Scientist: One glutamate stands out at this site, sharing a helix face with a lysine and an arginine. It belongs to our target, an HTH-type FeoC domain-containing transcriptional regulator from Chitinibacteraceae.

The target sequence is: MGLIELRDYLRDKGEVAAADIARHFGVQMSAVDQLAGEWVKRGKLAQSLPGGSCSKNGSGCSGCCSSPTGSFYRWLG

The starting nanobody, numbered sequentially rather than by an antibody scheme, is: QVQLVESGGGLVQAGGSLRLSCAASGRTFSILSMGWFRQAPGKERDIVAAIDWSDGSTYYADSVKGRFTISRDNAKNTVYLQMNSLKPEDTAVYYCNAGVENKETDELEDSWGQGTQVTVSS

Modelled complex:
């Protein structure tokens, strides 16, 4: 999976989970996060964290829910 | 129009070291990212390590962390992979990859080297 190959995959998609990208290319999710992060640094990719779907029931621990799906990415153009 | 030239592969005994080099050349380009992939017979090509050319941040596959080191020389448009503590399972063809921008057209492209064989014998 090259940097430009990642772009070509993402730019005709909506929002894609890092886990789905990793499965598609057969790479580790940390590789996806690194290469996608290069696009994020360049302002070409938006990263969304899964924390917004983490429900709290008043246990006092904000934002500490496990998020096994990883980040979400959307190509900005 | 960017050419990648790999070197440094070969045969080495388990526990040994090799250093791979990959030099990018061509007209009017800038590097976005460079990295190393490998492909063993009968397997898909796997990422090994990558370096972001903008800030020098690095990635390593879990299987090579602590053993391999990626580095770069900006002036020479060259990336290096220092491979230490080699194991027979590291045996593969290693490919250099670069994401580049053609400065004349503003088009982005992946460029790939021809591959260099690394063989680790026990």
């Amino acid at each position: 999976m090259g940097l430009i190959e990642l772009r070509d995959y993402l730019r005709d998609k909506g929002e894609v989970a890092a886990a789905d990208i990793a499965r598609h290319f057969g790479v580790q999710m940390s590789a996806v996060d690194q290469l996608a992060g290069e696009w994020v640094k360049r302002g070409k990719l938006a990263q969304s964290l899964p924390g917004g779907s983490c429900s709290k029931n008043g246990s006092g621990c904000s934002g500490c829910c496990s998020s096994p799906t990883g980040s979400f990415y959307r190509w900005l153009g | 129009q960017v050419q990648l030239v790999e070197s440094g592969g070969g045969l080495v005994q388990a526990g040994g070291s090799l250093r791979l080099s990959c030099a990018a050349s061509g007209r009017t380009f800038s590097i976005l990212s460079m990295g190393w992939f490998r492909q063993a017979p009968g397997k898909e090509r796997d990422i090994v390590a990558a370096i972001d050319w903008s800030d020098g941040s690095t990635y390593y596959a879990d299987s090579v962390k602590g053993r391999f080191t990626i580095s770069r020389d900006n002036a020479k448009n060259t990336v290096y992979l220092q491979m230490n503590s080699l194991k027979p399972e590291d045996t593969a063809v290693y490919y250099c990859n670069a994401g580049v921008e053609n400065k004349e057209t503003d088009e982005l492209e992946d460029s790939w080297g021809q591959g260099t064989q690394v063989t680790v014998s026990s």

Colleague: All the structures and binding effects we discuss are computed, not measured. Each mutant is compared with the parent, the best design so far.

Scientist: What do Asp55Thr and Ser57Arg do in the binder's CDR2?

Colleague: Predicted binding is about unchanged, so the parent stays. A salt bridge and a hydrogen bond to target Lys41 disappear, and Arg57 puts a like charge beside it. Binder Ser33 also loses its hydrogen bond to target Glu38. The contacts don't explain why this costs so little.

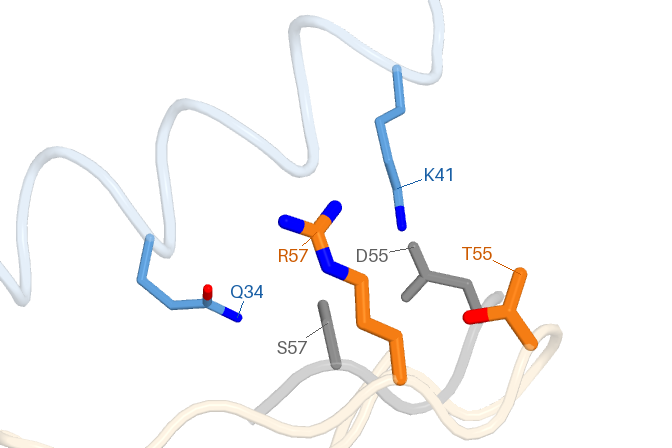
Asp55Thr and Ser57Arg near target Gln34 and Lys41, with old side chains gray, new ones orange and target residues blue. Here and below, any dashes link polar atoms that lie close in one sampled model; the text follows the consensus of the predictions, so the two can differ.

Scientist: And Asp110Lys, in CDR3?

Colleague: It is predicted to diminish binding sharply. Asp110 rests against target Gly2 and Ile4 and hydrogen-bonds to the backbone of Leu3, Ile4 and Glu5. The first turn of a helix exposes NH groups, which a carboxylate can cap. Lysine cannot, which may be why the mutant has no reliable pose.

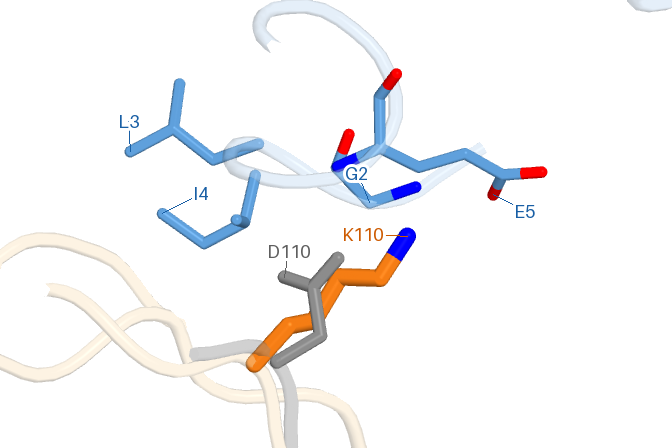
Asp110Lys, overlaid on the parent's pose, by target Gly2 through Glu5.

Scientist: What about Asp52Asn, in CDR2?

Colleague: The modelled interaction gets weaker. Asp52 sits near the like charge of target Glu38 but forms salt bridges with Lys41 and Arg42. With asparagine the pose shifts, and the residue bonds to the backbone of target Phe25 and Gly26. Binder Ser33 and Asp55 lose their polar contacts too, so the charge probably helps position this parent.

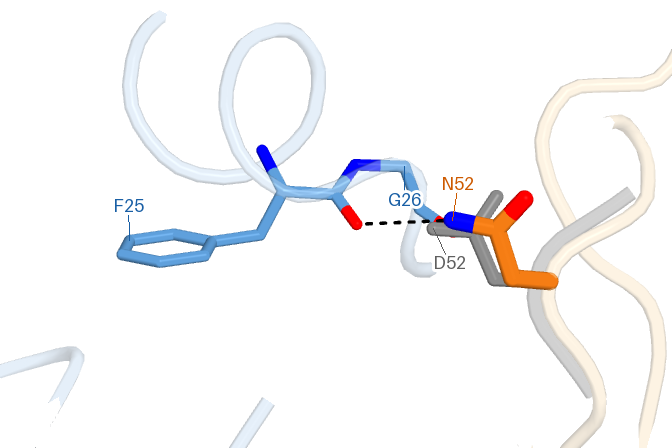
Asp52Asn by target Phe25 and Gly26, with the parent overlaid on the new pose.

Scientist: How does Asp55Asn fare with Asp110Ser?

Colleague: It is a large predicted loss, with no dependable pose. The swaps remove both the acid that pairs with target Lys41 and the one that caps the helix. Earlier mutants make the cap the likelier cause.

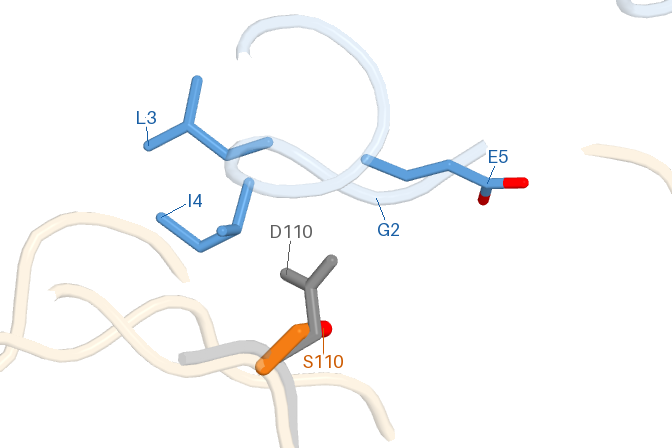
Asp110Ser, overlaid on the parent's pose, by target Gly2 through Glu5.

Scientist: What happens with Tyr59Arg, in CDR2?

Colleague: It is expected to enhance affinity, and this mutant becomes the parent. Tyrosine lies against target Ser30 and Gln34, whereas arginine only grazes Gln34 and Glu38, and binder Leu32 leaves target Leu3. Attraction to Glu38 may help, but such light contacts don't establish a reason.

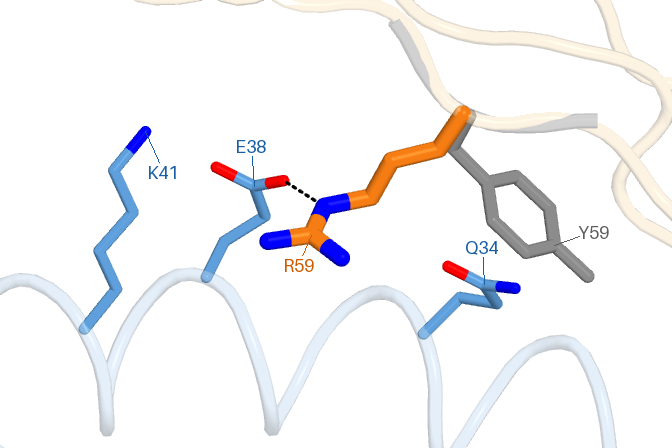
Tyr59Arg near target Gln34, Glu38 and Lys41, with the parent overlaid on the new pose.

Scientist: And Asp52Tyr together with Asp110Leu?

Colleague: That mutant badly underperforms in silico and cannot be placed with confidence. Tyrosine cannot reproduce the salt bridges to target Lys41 and Arg42, and leucine's side chain cannot accept the helix's hydrogen bonds. Either could be responsible.

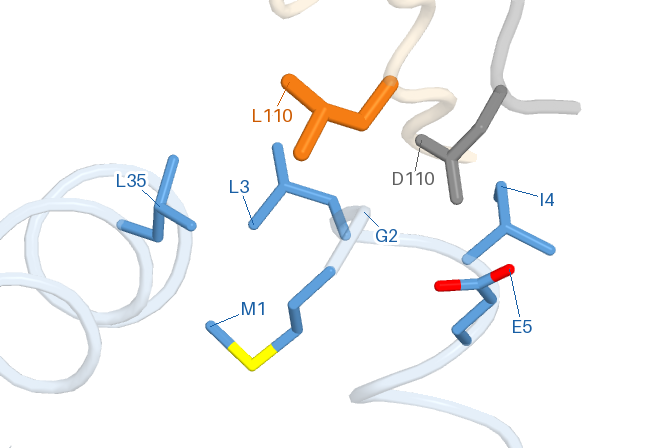
Asp110Leu near target Met1 through Glu5 and Leu35.

Scientist: Suppose two charges are reversed, with Arg59Asp and Asp110Lys?

Colleague: Expected affinity falls steeply, and no trustworthy pose emerges. Asp110Lys does that alone, so we learn little about putting an acid near target Glu38.

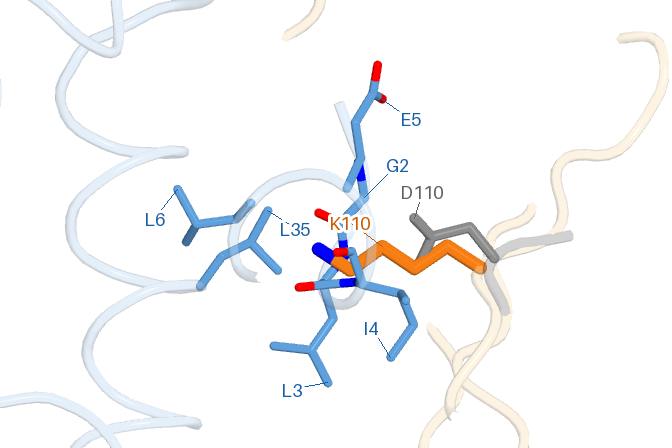
Asp110Lys, overlaid on the parent's pose, by target Gly2 through Leu6 and Leu35.

Scientist: What does Glu109Tyr do in CDR3?

Colleague: It is predicted to boost binding and is carried forward. Both side chains merely brush target Ile4, but the binder's framework Asp46 gains a hydrogen bond to the backbone of target Ala31. The benefit may be indirect.

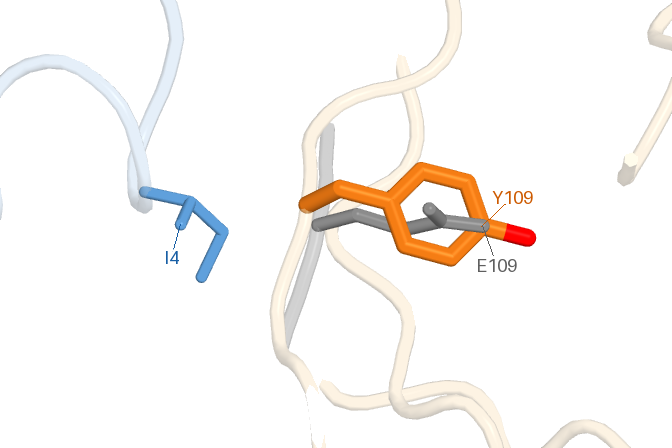
Glu109Tyr beside target Ile4.

Scientist: How about Arg59Tyr with Leu108Phe in CDR3?

Colleague: That is a predicted loss. Leu108 touches target Ile4 and Arg7, while phenylalanine keeps only Ile4. Tyr59 settles against target Gln34, and binder Leu32 regains target Leu3. However, framework Phe37, Asp46 and Tyr60 lose their contacts with target Leu35, Ala31 and Gln34, respectively. The swaps may disturb how the framework sits.

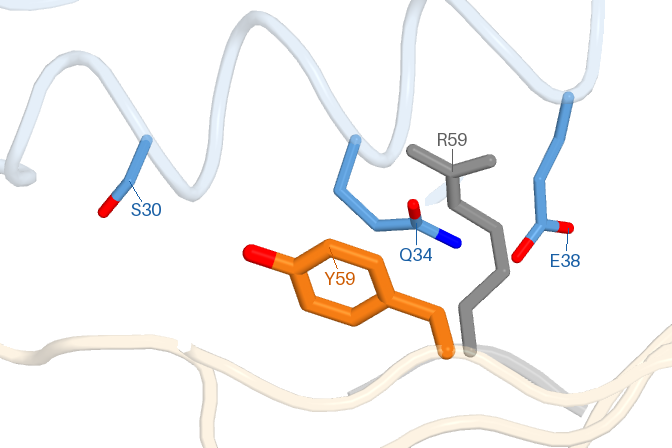
Arg59Tyr near target Ser30, Gln34 and Glu38.

Scientist: And Arg59Tyr with Asp55Glu?

Colleague: The pair is expected to reduce affinity. Tyr59 again meets target Gln34, but the longer Glu55 loses the salt bridge to target Lys41 despite keeping its charge. Binder Asp52 also parts from Lys41, and Leu32 and Asp46 lose hydrogen bonds. Neither swap can be blamed alone.

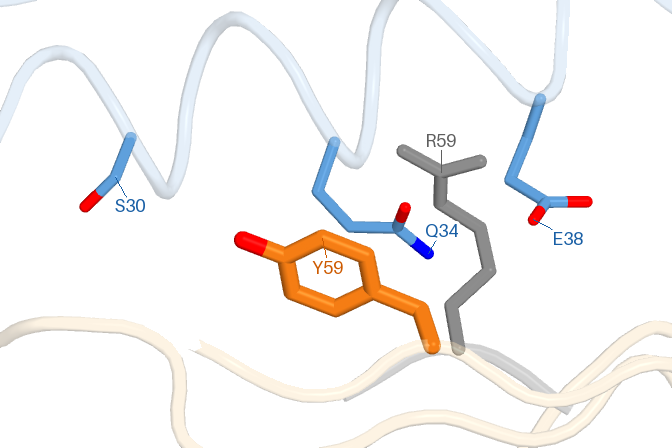
Arg59Tyr beside target Ser30, Gln34 and Glu38.

Scientist: What comes of Ser33Phe in CDR1, combined with Asp52Asn?

Colleague: The modelled interaction gets stronger, and both swaps are kept. Ser33 hardly reaches target Leu3, whereas phenylalanine nestles against Leu3, Leu35 and Glu38. Asn52 gives up its salt bridges but hydrogen-bonds to Glu38 instead of repelling it, and binder Arg59 now bonds to target Gln34. Asp52Asn alone is unfavorable in the starting design, so perhaps the ring holds the pose that the charge otherwise supports.

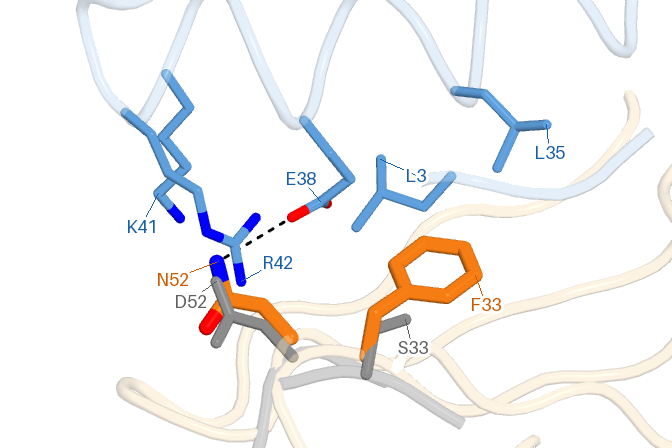
Ser33Phe and Asp52Asn among target Leu3, Leu35, Glu38, Lys41 and Arg42.

Scientist: What does Phe33Asn do from there?

Colleague: It is predicted to diminish binding greatly. Asparagine still touches target Leu3 but misses Leu35 and Glu38. Binder Asp46 and Arg59 lose hydrogen bonds, although Leu32 gains contact with target Arg42. This single swap suggests that position 33 needs nonpolar bulk in this parent.

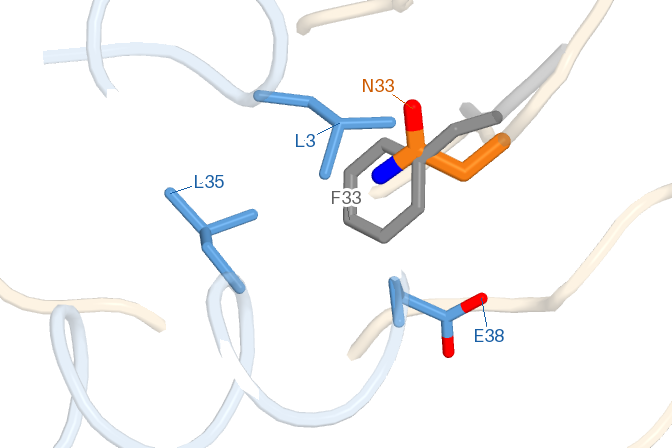
Phe33Asn near target Leu3, Leu35 and Glu38.

Scientist: And Leu32Asp in CDR1 with Gly99Ala in CDR3?

Colleague: This mutant outperforms the parent in silico and replaces it. Leu32 bonds to target Arg42 through its backbone, while Asp32 forms a salt bridge with it. Alanine's methyl meets target Leu3 and Ile4, where glycine only skims Ile4. Framework Glu44 gains a backbone hydrogen bond to target Gln28, though binder Arg59 and Leu108 lose some packing. Either swap could supply the benefit.

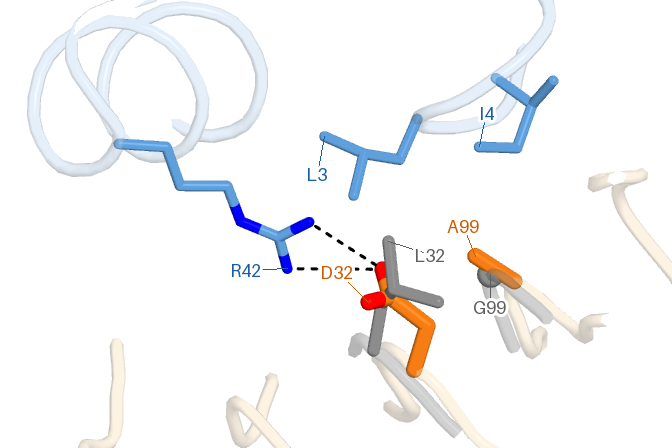
Leu32Asp and Gly99Ala with target Leu3, Ile4 and Arg42.

Scientist: How does Arg59Tyr do alongside Glu107Asp in CDR3?

Colleague: It underperforms in silico. Neither acid at 107 makes a lasting target contact. By now Arg59 hydrogen-bonds to target Gln34 and the Gly37 backbone and forms a salt bridge with Glu38. Tyrosine only leans on Gln34, and binder Tyr60 loses its backbone bond there, so position 59 is the likelier cause.

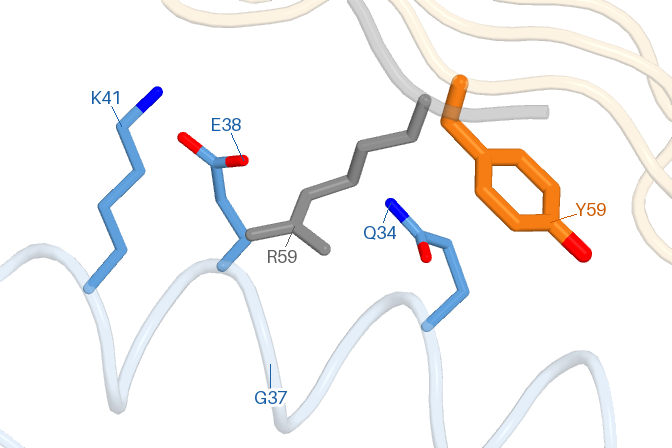
Arg59Tyr near target Gln34, Gly37, Glu38 and Lys41.

Scientist: What about Ser57Glu?

Colleague: Expected affinity stays about level, and serine is retained. Glutamate replaces a hydrogen bond to target Lys41 with packing and a salt bridge. Binder Asp55 already pairs with that lysine, so another acid may add little.

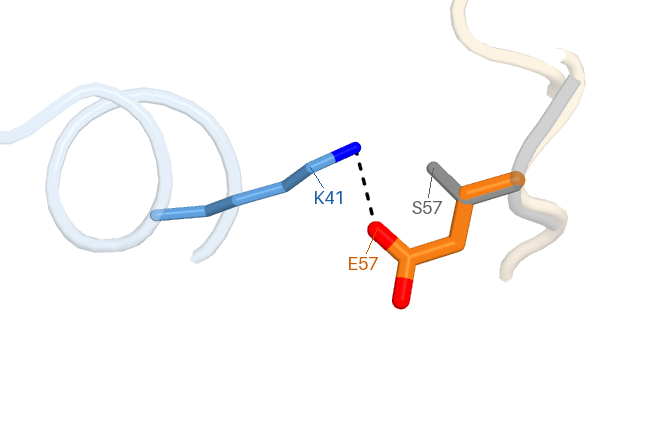
Ser57Glu beside target Lys41.

Scientist: And Arg59Tyr with Tyr109Leu?

Colleague: The modelled interaction gets much weaker. Arginine's polar network again gives way to simple contact with target Gln34, and binder Tyr60 loses its bond. Leu109, like tyrosine, scarcely touches target Ile4. The drop exceeds that of Arg59Tyr with Glu107Asp, hinting that Tyr109 matters in a way its contacts don't show.

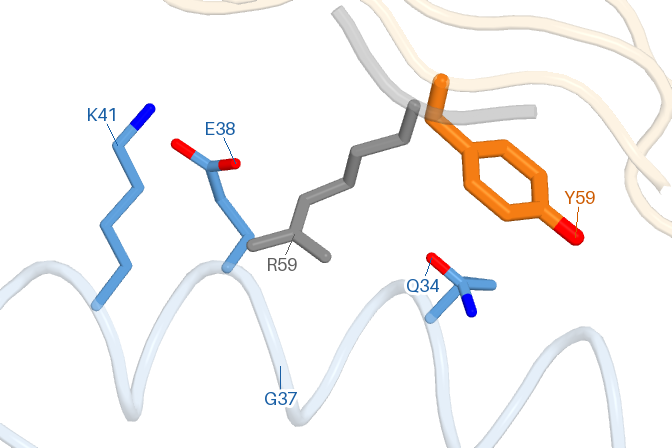
Arg59Tyr beside target Gln34, Gly37, Glu38 and Lys41.

Scientist: Which design comes out best overall?

Colleague: The one carrying Leu32Asp, Ser33Phe, Asp52Asn, Tyr59Arg, Gly99Ala and Glu109Tyr. It shows a large predicted gain over the start, with a confidently modelled interface.

Its sequence is: QVQLVESGGGLVQAGGSLRLSCAASGRTFSIDFMGWFRQAPGKERDIVAAINWSDGSTRYADSVKGRFTISRDNAKNTVYLQMNSLKPEDTAVYYCNAAVENKETDELYDSWGQGTQVTVSS

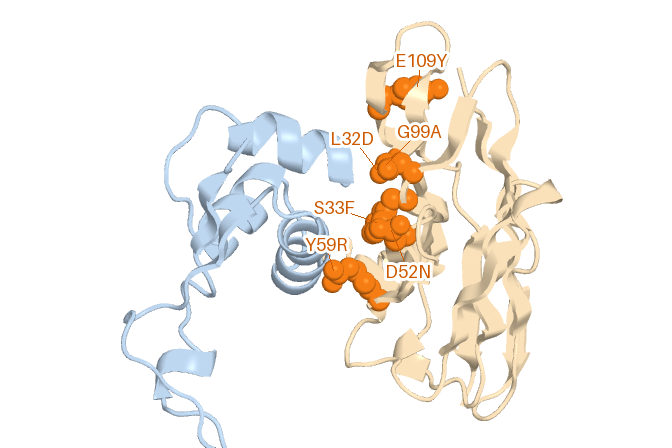
The final complex, with the target pale blue, the binder pale orange and side chains that differ from the start as orange spheres.

Scientist: So what does this target want from a binder?

Colleague: The predictions favor Asp110 capping the target's first helix, a large nonpolar Phe33 against target Leu3 and Leu35, and a long, positive Arg59 reaching target Gln34 and Glu38. They also favor Tyr109, for unclear reasons. With less direct support, they favor a small Ala99 by target Leu3 and Ile4, acids at 32 and 55 facing target Arg42 and Lys41, and neutral Asn52 beside Glu38 when Phe33 is present. Position 57 appears tolerant, while the framework adds contacts from target Gly26 to Leu35. The predictions argue against replacing Asp110, putting a small polar residue at 33, restoring Tyr59, or neutralizing Asp52 on its own.